Designing a minibinder against a TfoX N-terminal domain

A phenylalanine on a loop, flanked by a leucine and a glycine, marked the binding site on the target, a TfoX N-terminal domain-containing protein from Bacteroidota. All structures and effects described here were computed, so prediction rather than experiment decided each outcome.

Target sequence: MTAAETQFDAMAQALEGAEDVTRGKLFGHPSLQVKGKAFALRYHDELVFKLGRSRVDDLLATHPEAVRFDPSGKGRAMKDWLHVPLSLGVDWLAWAESARKFVHDHA

Starting binder, 92 residues: FEEMFYKIKSLYLKAKNAKDTEERIYYLKKFVEGVNEFKRKFPEYIGPLEGESEKEFFLSLDDDINLLDDDDLIDIIEIIYDIVLDYYKLVQ

Backbone model:
């Protein structure tokens, strides 16, 4: 298993146990869902989180390795979604919980 | 060719300018259907430039619409239309 697969599975197991979180697919990639809406995605060997555009903008200003999520690969992005390499080395479960809460509260 | 593009643009504008999420989903599905019809009918205009991510995006989209909120749907509509404009420029 890749590091991204391992980390995604860890986030899924932690959140499924205590929250109304389910697994699924988004754009053909493994996703986590709450209230039927996606909030996290494993995109190849990287992770993607729906954090809302204000938070995404703030994180882009302080994390040069991050980008807005481009689901088509054609350079056009979704404003609420942050795409990050595992080298960023943040608290992934905390980011996953933040994404879950954002989507839960806006569903 | 020009007729199909005009139909696709009309559906884009209806999806973009929808009054609520229900109407937006209705026109977005028709917009995607039109784009997919175009891609099937004119594969020579699409082929070399369509990457794996774009293929996965379009293949999944009809099922994925319900997993996305209205703000995401607006972004998706613009993403699709920019791709369509790129196709149109390559034909010209």
């Amino acid at each position: 298993m890749t590091a991204a697969e391992t980390q995604f599975d860890a986030m899924a197991q932690a959140l499924e146990g205590a929250e109304d979180v389910t697994r699924g697919k988004l754009f053909g990639h493994p996703s986590l869902q709450v209230k039927g809406k996606a909030f996290a995605l494993r995109y190849h060997d990287e992770l993607v989180f729906k954090l809302g555009r204000s938070r995404v903008d703030d994180l882009l200003a302080t994390h040069p390795e991050a980008v807005r999520f481009d689901p088509s690969g054609k350079g056009r992005a979704m404003k609420d979604w942050l795409h990050v390499p595992l080298s960023l080395g943040v608290d992934w479960l905390a980011w996953a919980e933040s994404a879950r809460k954002f989507v839960h509260d806006h569903a | 060719f020009e007729e199909m593009f005009y139909k696709i643009k009309s559906l884009y504008l209806k999806a973009k300018n929808a009054k609520d999420t229900e109407e937006r989903i209705y026109y977005l599905k028709k917009f995607v259907e039109g784009v997919n019809e175009f891609k099937r009918k004119f594969p020579e205009y699409i082929g070399p430039l369509e990457g794996e991510s774009e293929k996965e995006f379009f293949l999944s989209l009809d099922d994925d619409i319900n997993l996305l909120d209205d703000d995401d749907l607006i972004d998706i509509i613009e993403i699709i239309y920019d791709i369509v404009l790129d196709y149109y420029k390559l034909v010209q």

The binder's fourth and fifth helices met around that phenylalanine, target Phe27, and also touched the target's long loop bearing Pro71, Lys74, Arg76 and Met78. Each trial made replacements in the current lead, initially the starting binder.

1. N66T+D72F+I76Y+D86W altered Asp72, which bonded to target Lys50 and Trp81, and Ile76, which touched Phe27 and Met78. Binder Asn66 made a backbone bond to Lys37; Asp86 had no steady partner. The variant was predicted to bind far less strongly than the current lead. Phe72 lay against target Phe27, Pro71 and Met78, probably a poor exchange for the aspartate's polar bonds.

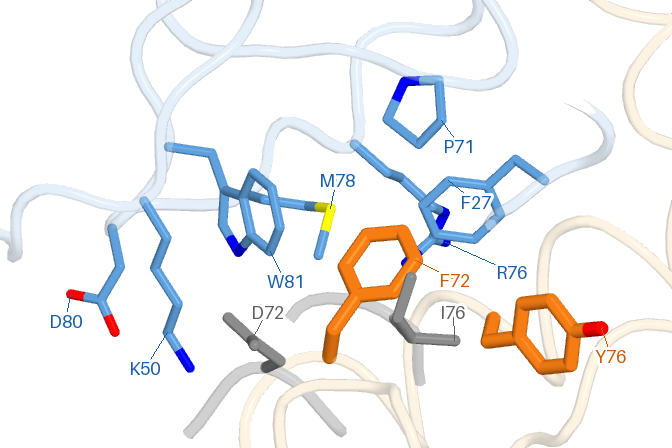
D72F+I76Y near target Phe27, Lys50 and Trp81, with old side chains gray, new ones orange and target residues blue. Dashes in these pictures mark polar contacts in a single prediction; the text goes by what most predictions agree on, which may be fewer bonds.

2. E56M+F57L+I76L+I79W replaced Glu56, hydrogen-bonded to target His29, and three hydrophobic residues that between them covered target Phe27, Pro71 and Met78. The set was computed to be unfavorable for binding. All four new side chains touched Phe27, but Leu57 lost Pro71 and Ser72, and Leu76 lost Met78. Packing may have become too concentrated on one ring.

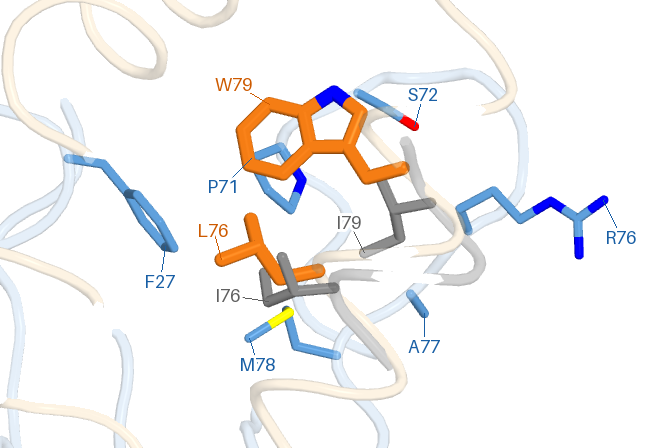
I79W+I76L beside target Phe27, Pro71 and Met78.

3. D64I+D86W changed Asp64, which touched target Leu26 and bonded to the Phe27 backbone, along with the unengaged Asp86. The modelled binder was neither tighter nor looser, and the lead stood. Ile64 kept the packing without the hydrogen bond, suggesting that this bond was dispensable.

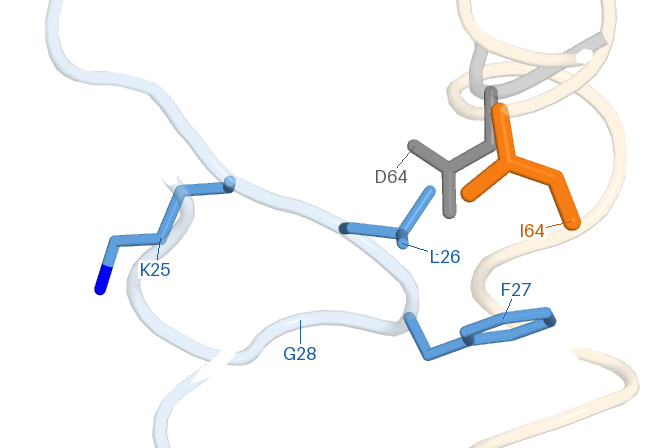
D64I beside target Leu26 and Phe27.

4. L67K+I83N put polar groups in place of Leu67, which rested on target Leu26, and Ile83, which rested on target Lys74. The prediction classed the variant as affinity-lowering. Lys67 reached Gln33 and the Lys25 backbone but left Leu26, while Asn83 only grazed Lys74. Lost hydrophobic contact probably outweighed the gains.

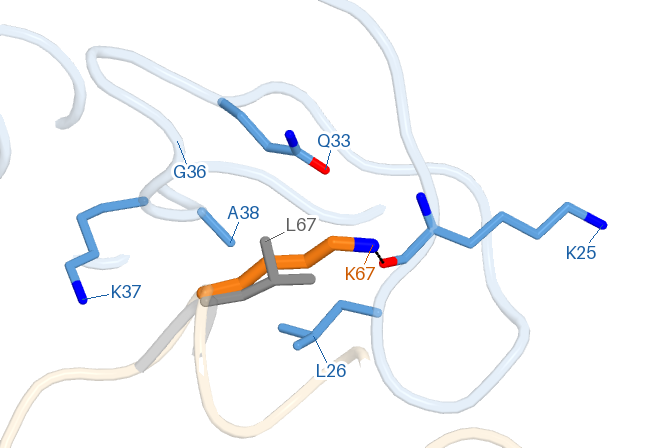
L67K among target Lys25, Leu26 and Gln33.

5. F57E+D71Q+D72T+I79L changed Phe57 and Ile79, both against target Pro71, plus Asp71, near target Asp80, and Asp72, paired with Lys50. Binding was expected to be far weaker than the current lead's. No reliable pose emerged, so contacts could not explain the result, although a charge at the formerly hydrophobic position 57 was plausibly costly.

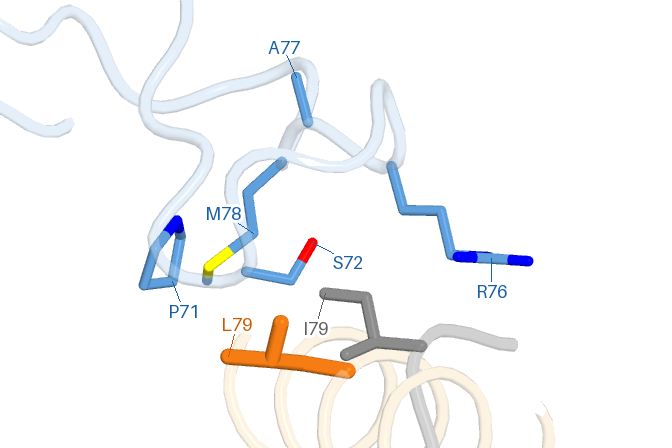
I79L with target Pro71, Arg76 and Met78.

6. F57Y+I79S added a hydroxyl to Phe57, which touched target Phe27, Pro71 and Ser72, and shortened Ile79, which touched Pro71 and Arg76. The predicted complex was looser than the current lead's. Tyr57 held no steady contact, and Ser79 bonded to the Arg76 backbone but left Pro71. The target's proline seemed to prefer nonpolar neighbors at these positions.

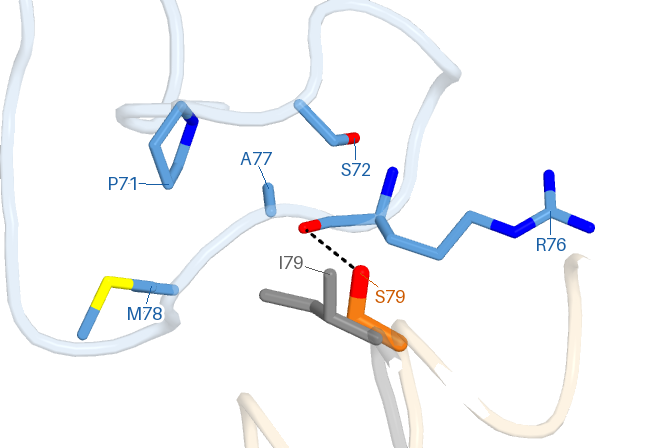
I79S near target Pro71 and Arg76.

7. L49W+S53T+D64V+L67R replaced residues hydrogen-bonded, respectively, to target Lys74, Tyr43, Phe27 and Ala38. In the prediction, this variant bound less strongly than the current lead. Arg67 added bonds to target Gln33 and Gly36, but the bonds to Lys74, Tyr43 and Phe27 disappeared, and binder Glu54 released Ser72 and Lys74. Those losses probably dominated.

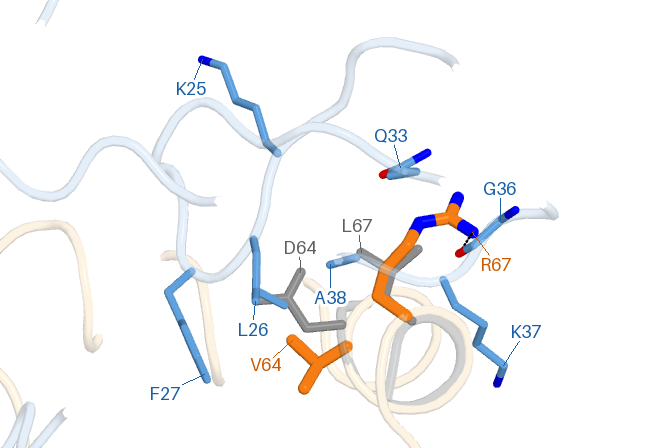
L67R+D64V near target Leu26, Phe27, Gln33 and Gly36.

8. S53I+D72E removed the Ser53 hydroxyl, bonded to target Tyr43, and lengthened Asp72, the partner of target Lys50 and Trp81. The pair was computed to be highly unfavorable. Glu72 kept the aspartate's partners, whereas Ile53 lost Tyr43 and binder Glu54 lost its backbone bond to Ser72. Either these losses or strain from the longer acid could have been responsible.

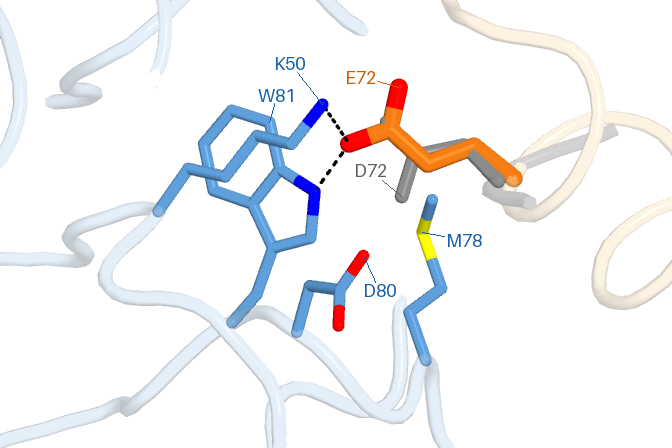
D72E among target Lys50, Asp80 and Trp81.

9. G34A+E56L+S60T+I76V changed Gly34, outside the interface; Glu56 and Ser60, bonded to target His29 and Gly28; and Ile76, against Phe27 and Met78. The modelled binder was about as tight as before, and the lead was retained. Leu56 spread across target Phe27, Gly28 and His29, perhaps offsetting the lost hydrogen bonds and Val76's withdrawal from Phe27.

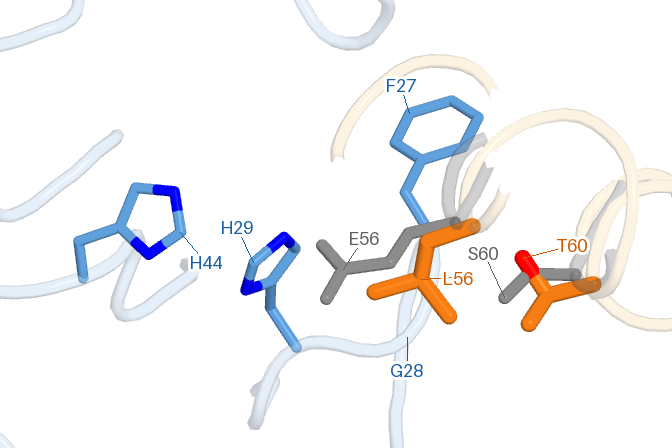
E56L+S60T beside target Phe27, Gly28 and His29.

10. D64V+L67I+D75W+I76W altered Asp64 and Leu67, both on target Leu26, and Asp75 and Ile76, both on target Met78. Asp75 also paired with Lys79. The variant was predicted to be sharply affinity-lowering. The binder shifted, losing that salt bridge and its bond to target Tyr43. Trp75 reached Phe27 while Trp76 scarcely did, suggesting that the adjacent indoles were too bulky for the original fit.

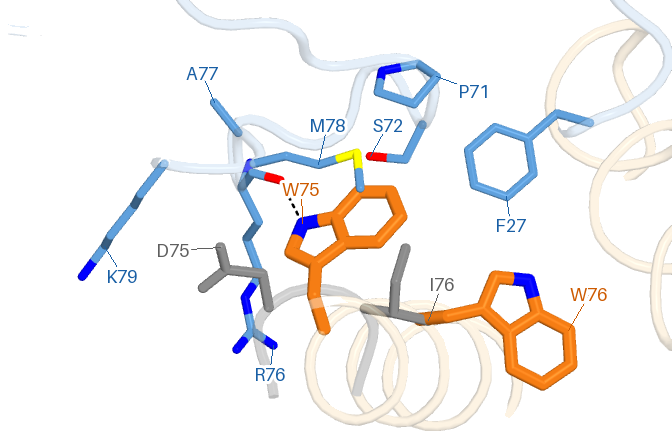
D75W+I76W near target Phe27, Met78 and Lys79.

11. L49V+S60T changed Leu49, whose backbone bonded to target Lys74, and Ser60, which touched Phe27 and bonded to Gly28. Binding was expected to be stronger, and this variant became the current lead. Val49 kept its bond, Thr60 kept only the packing, and binder Leu68 gained target Met78. Threonine's methyl may have suited Phe27, but S60T had also appeared in the neutral trial 9, and neither replacement was tested alone.

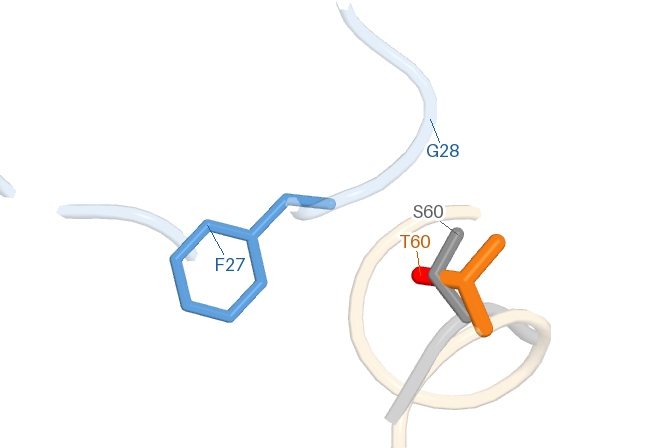
S60T beside target Phe27 and Gly28.

12. L67Y+I76L+E78L+D82Q replaced Leu67, now on target Leu26 and Gln33; Ile76, on Phe27 and Met78; and two acids touching target Arg76. The predicted complex was about as tight as the current lead's, which was kept. Tyr67 lost Leu26 and Leu76 lost Met78, while Gln82 traded a salt bridge for a hydrogen bond to Arg76. The contacts did not clearly explain this tolerance.

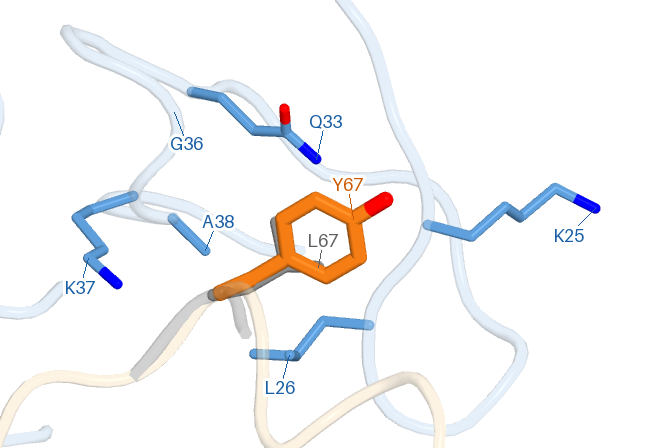
L67Y near target Leu26, Gln33 and Ala38.

13. E56W+F57V+D64V+D72W changed Glu56, now against target Gly28; Phe57 and Asp64, both on Phe27; and Asp72, bonded to Lys50 and Trp81. The variant was predicted to bind far less strongly than the current lead. It could not be placed with confidence, but shrinking residue 57 and removing the charge at 72 were plausible causes.

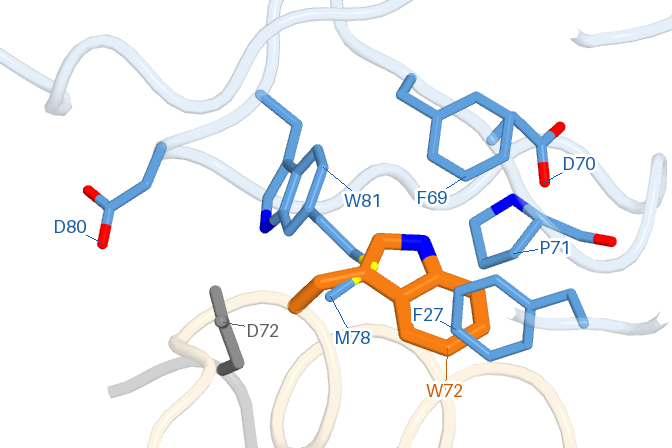
D72W, with the variant laid onto the earlier design's pose, near target Phe27, Met78 and Trp81.

14. E56Y+D64S replaced Glu56, against target Gly28, and Asp64, against Leu26 and Phe27. The pair was computed to be neutral for binding and was not kept. Tyr56 bonded to Gly28 and touched His29, and Ser64 preserved the bond to the Phe27 backbone. Lost bonds to target Lys74 and Tyr43 may have cancelled any gain.

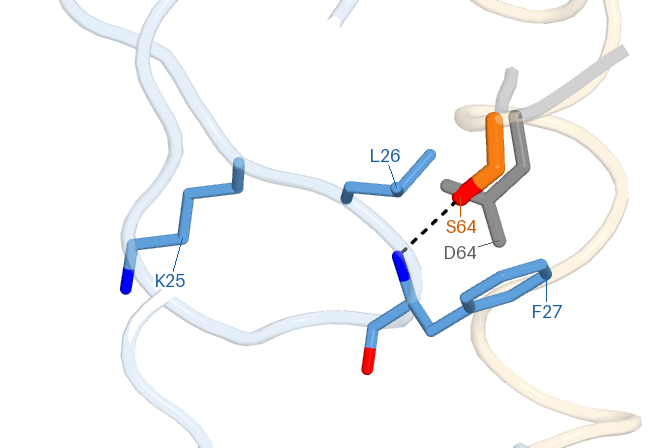
D64S beside target Leu26 and Phe27.

15. S53Q+D64S+D71N+V91L changed Ser53 and Asp64, bonded to target Tyr43 and Phe27; Asp71, near target Asp80; and the noncontacting Val91. The modelled binder was tighter and became the current lead. Gln53 kept Tyr43, bonded to the backbones of target Asp70 and Pro71, and lay along Pro71, Ser72 and Gly73. This reach probably helped, as might the removal of charge repulsion by Asn71, though neither effect was isolated.

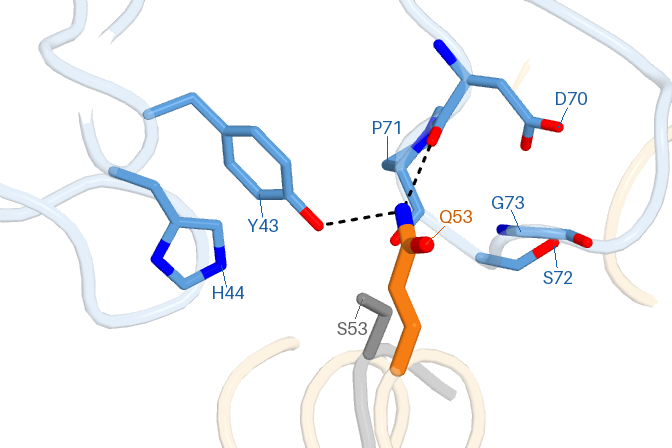
S53Q among target Tyr43, Asp70, Pro71 and Ser72.

16. Q53S+I79Y reverted Gln53, which linked target Tyr43 to the long loop, and enlarged Ile79, on Pro71 and Arg76. The prediction classed the variant as strongly affinity-lowering. Ser53 touched only target Ser72, and Tyr79 only Arg76. Both had left Pro71, so either could have contributed.

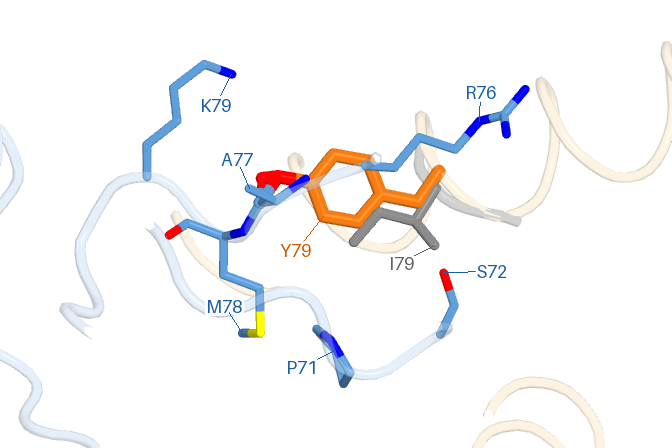
I79Y near target Pro71, Arg76 and Met78.

The best design overall came from trial 15 and carried L49V+S53Q+S60T+D64S+D71N+V91L.

Final sequence: FEEMFYKIKSLYLKAKNAKDTEERIYYLKKFVEGVNEFKRKFPEYIGPVEGEQEKEFFLTLDDSINLLDDNDLIDIIEIIYDIVLDYYKLLQ

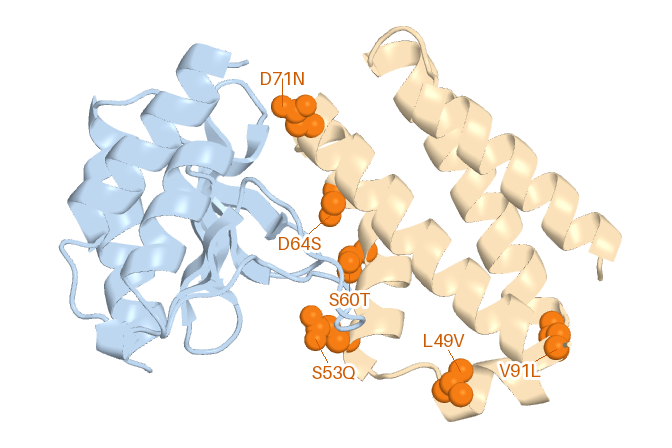
The final complex, with the target pale blue, the binder pale orange and side chains that differ from the start as orange spheres.

The predictions favored a hydrophobic center of binder Phe57, Ile76 and Ile79 over target Phe27, Pro71 and Met78, with binder Leu67 and Leu68 on target Leu26. Around it, they favored binder acids facing target bases: Glu54 with Lys74, Asp69 and Asp72 with Lys50, and Asp75 with Lys79. The best design also had a glutamine at 53 reaching target Tyr43 and the loop backbone, small hydroxyl residues at 60 and 64 beside Phe27, and a neutral residue at 71 near target Asp80. Binder positions 56 and 64 tolerated varied chemistry.

The predictions disfavored every variant that replaced binder Phe57, Asp72 or Ile79, even conservatively, as well as those with an aromatic residue at 76, a positive charge at 67 or a beta-branched residue at 53. Because replacements always came in groups, these preferences remained inferences from combinations.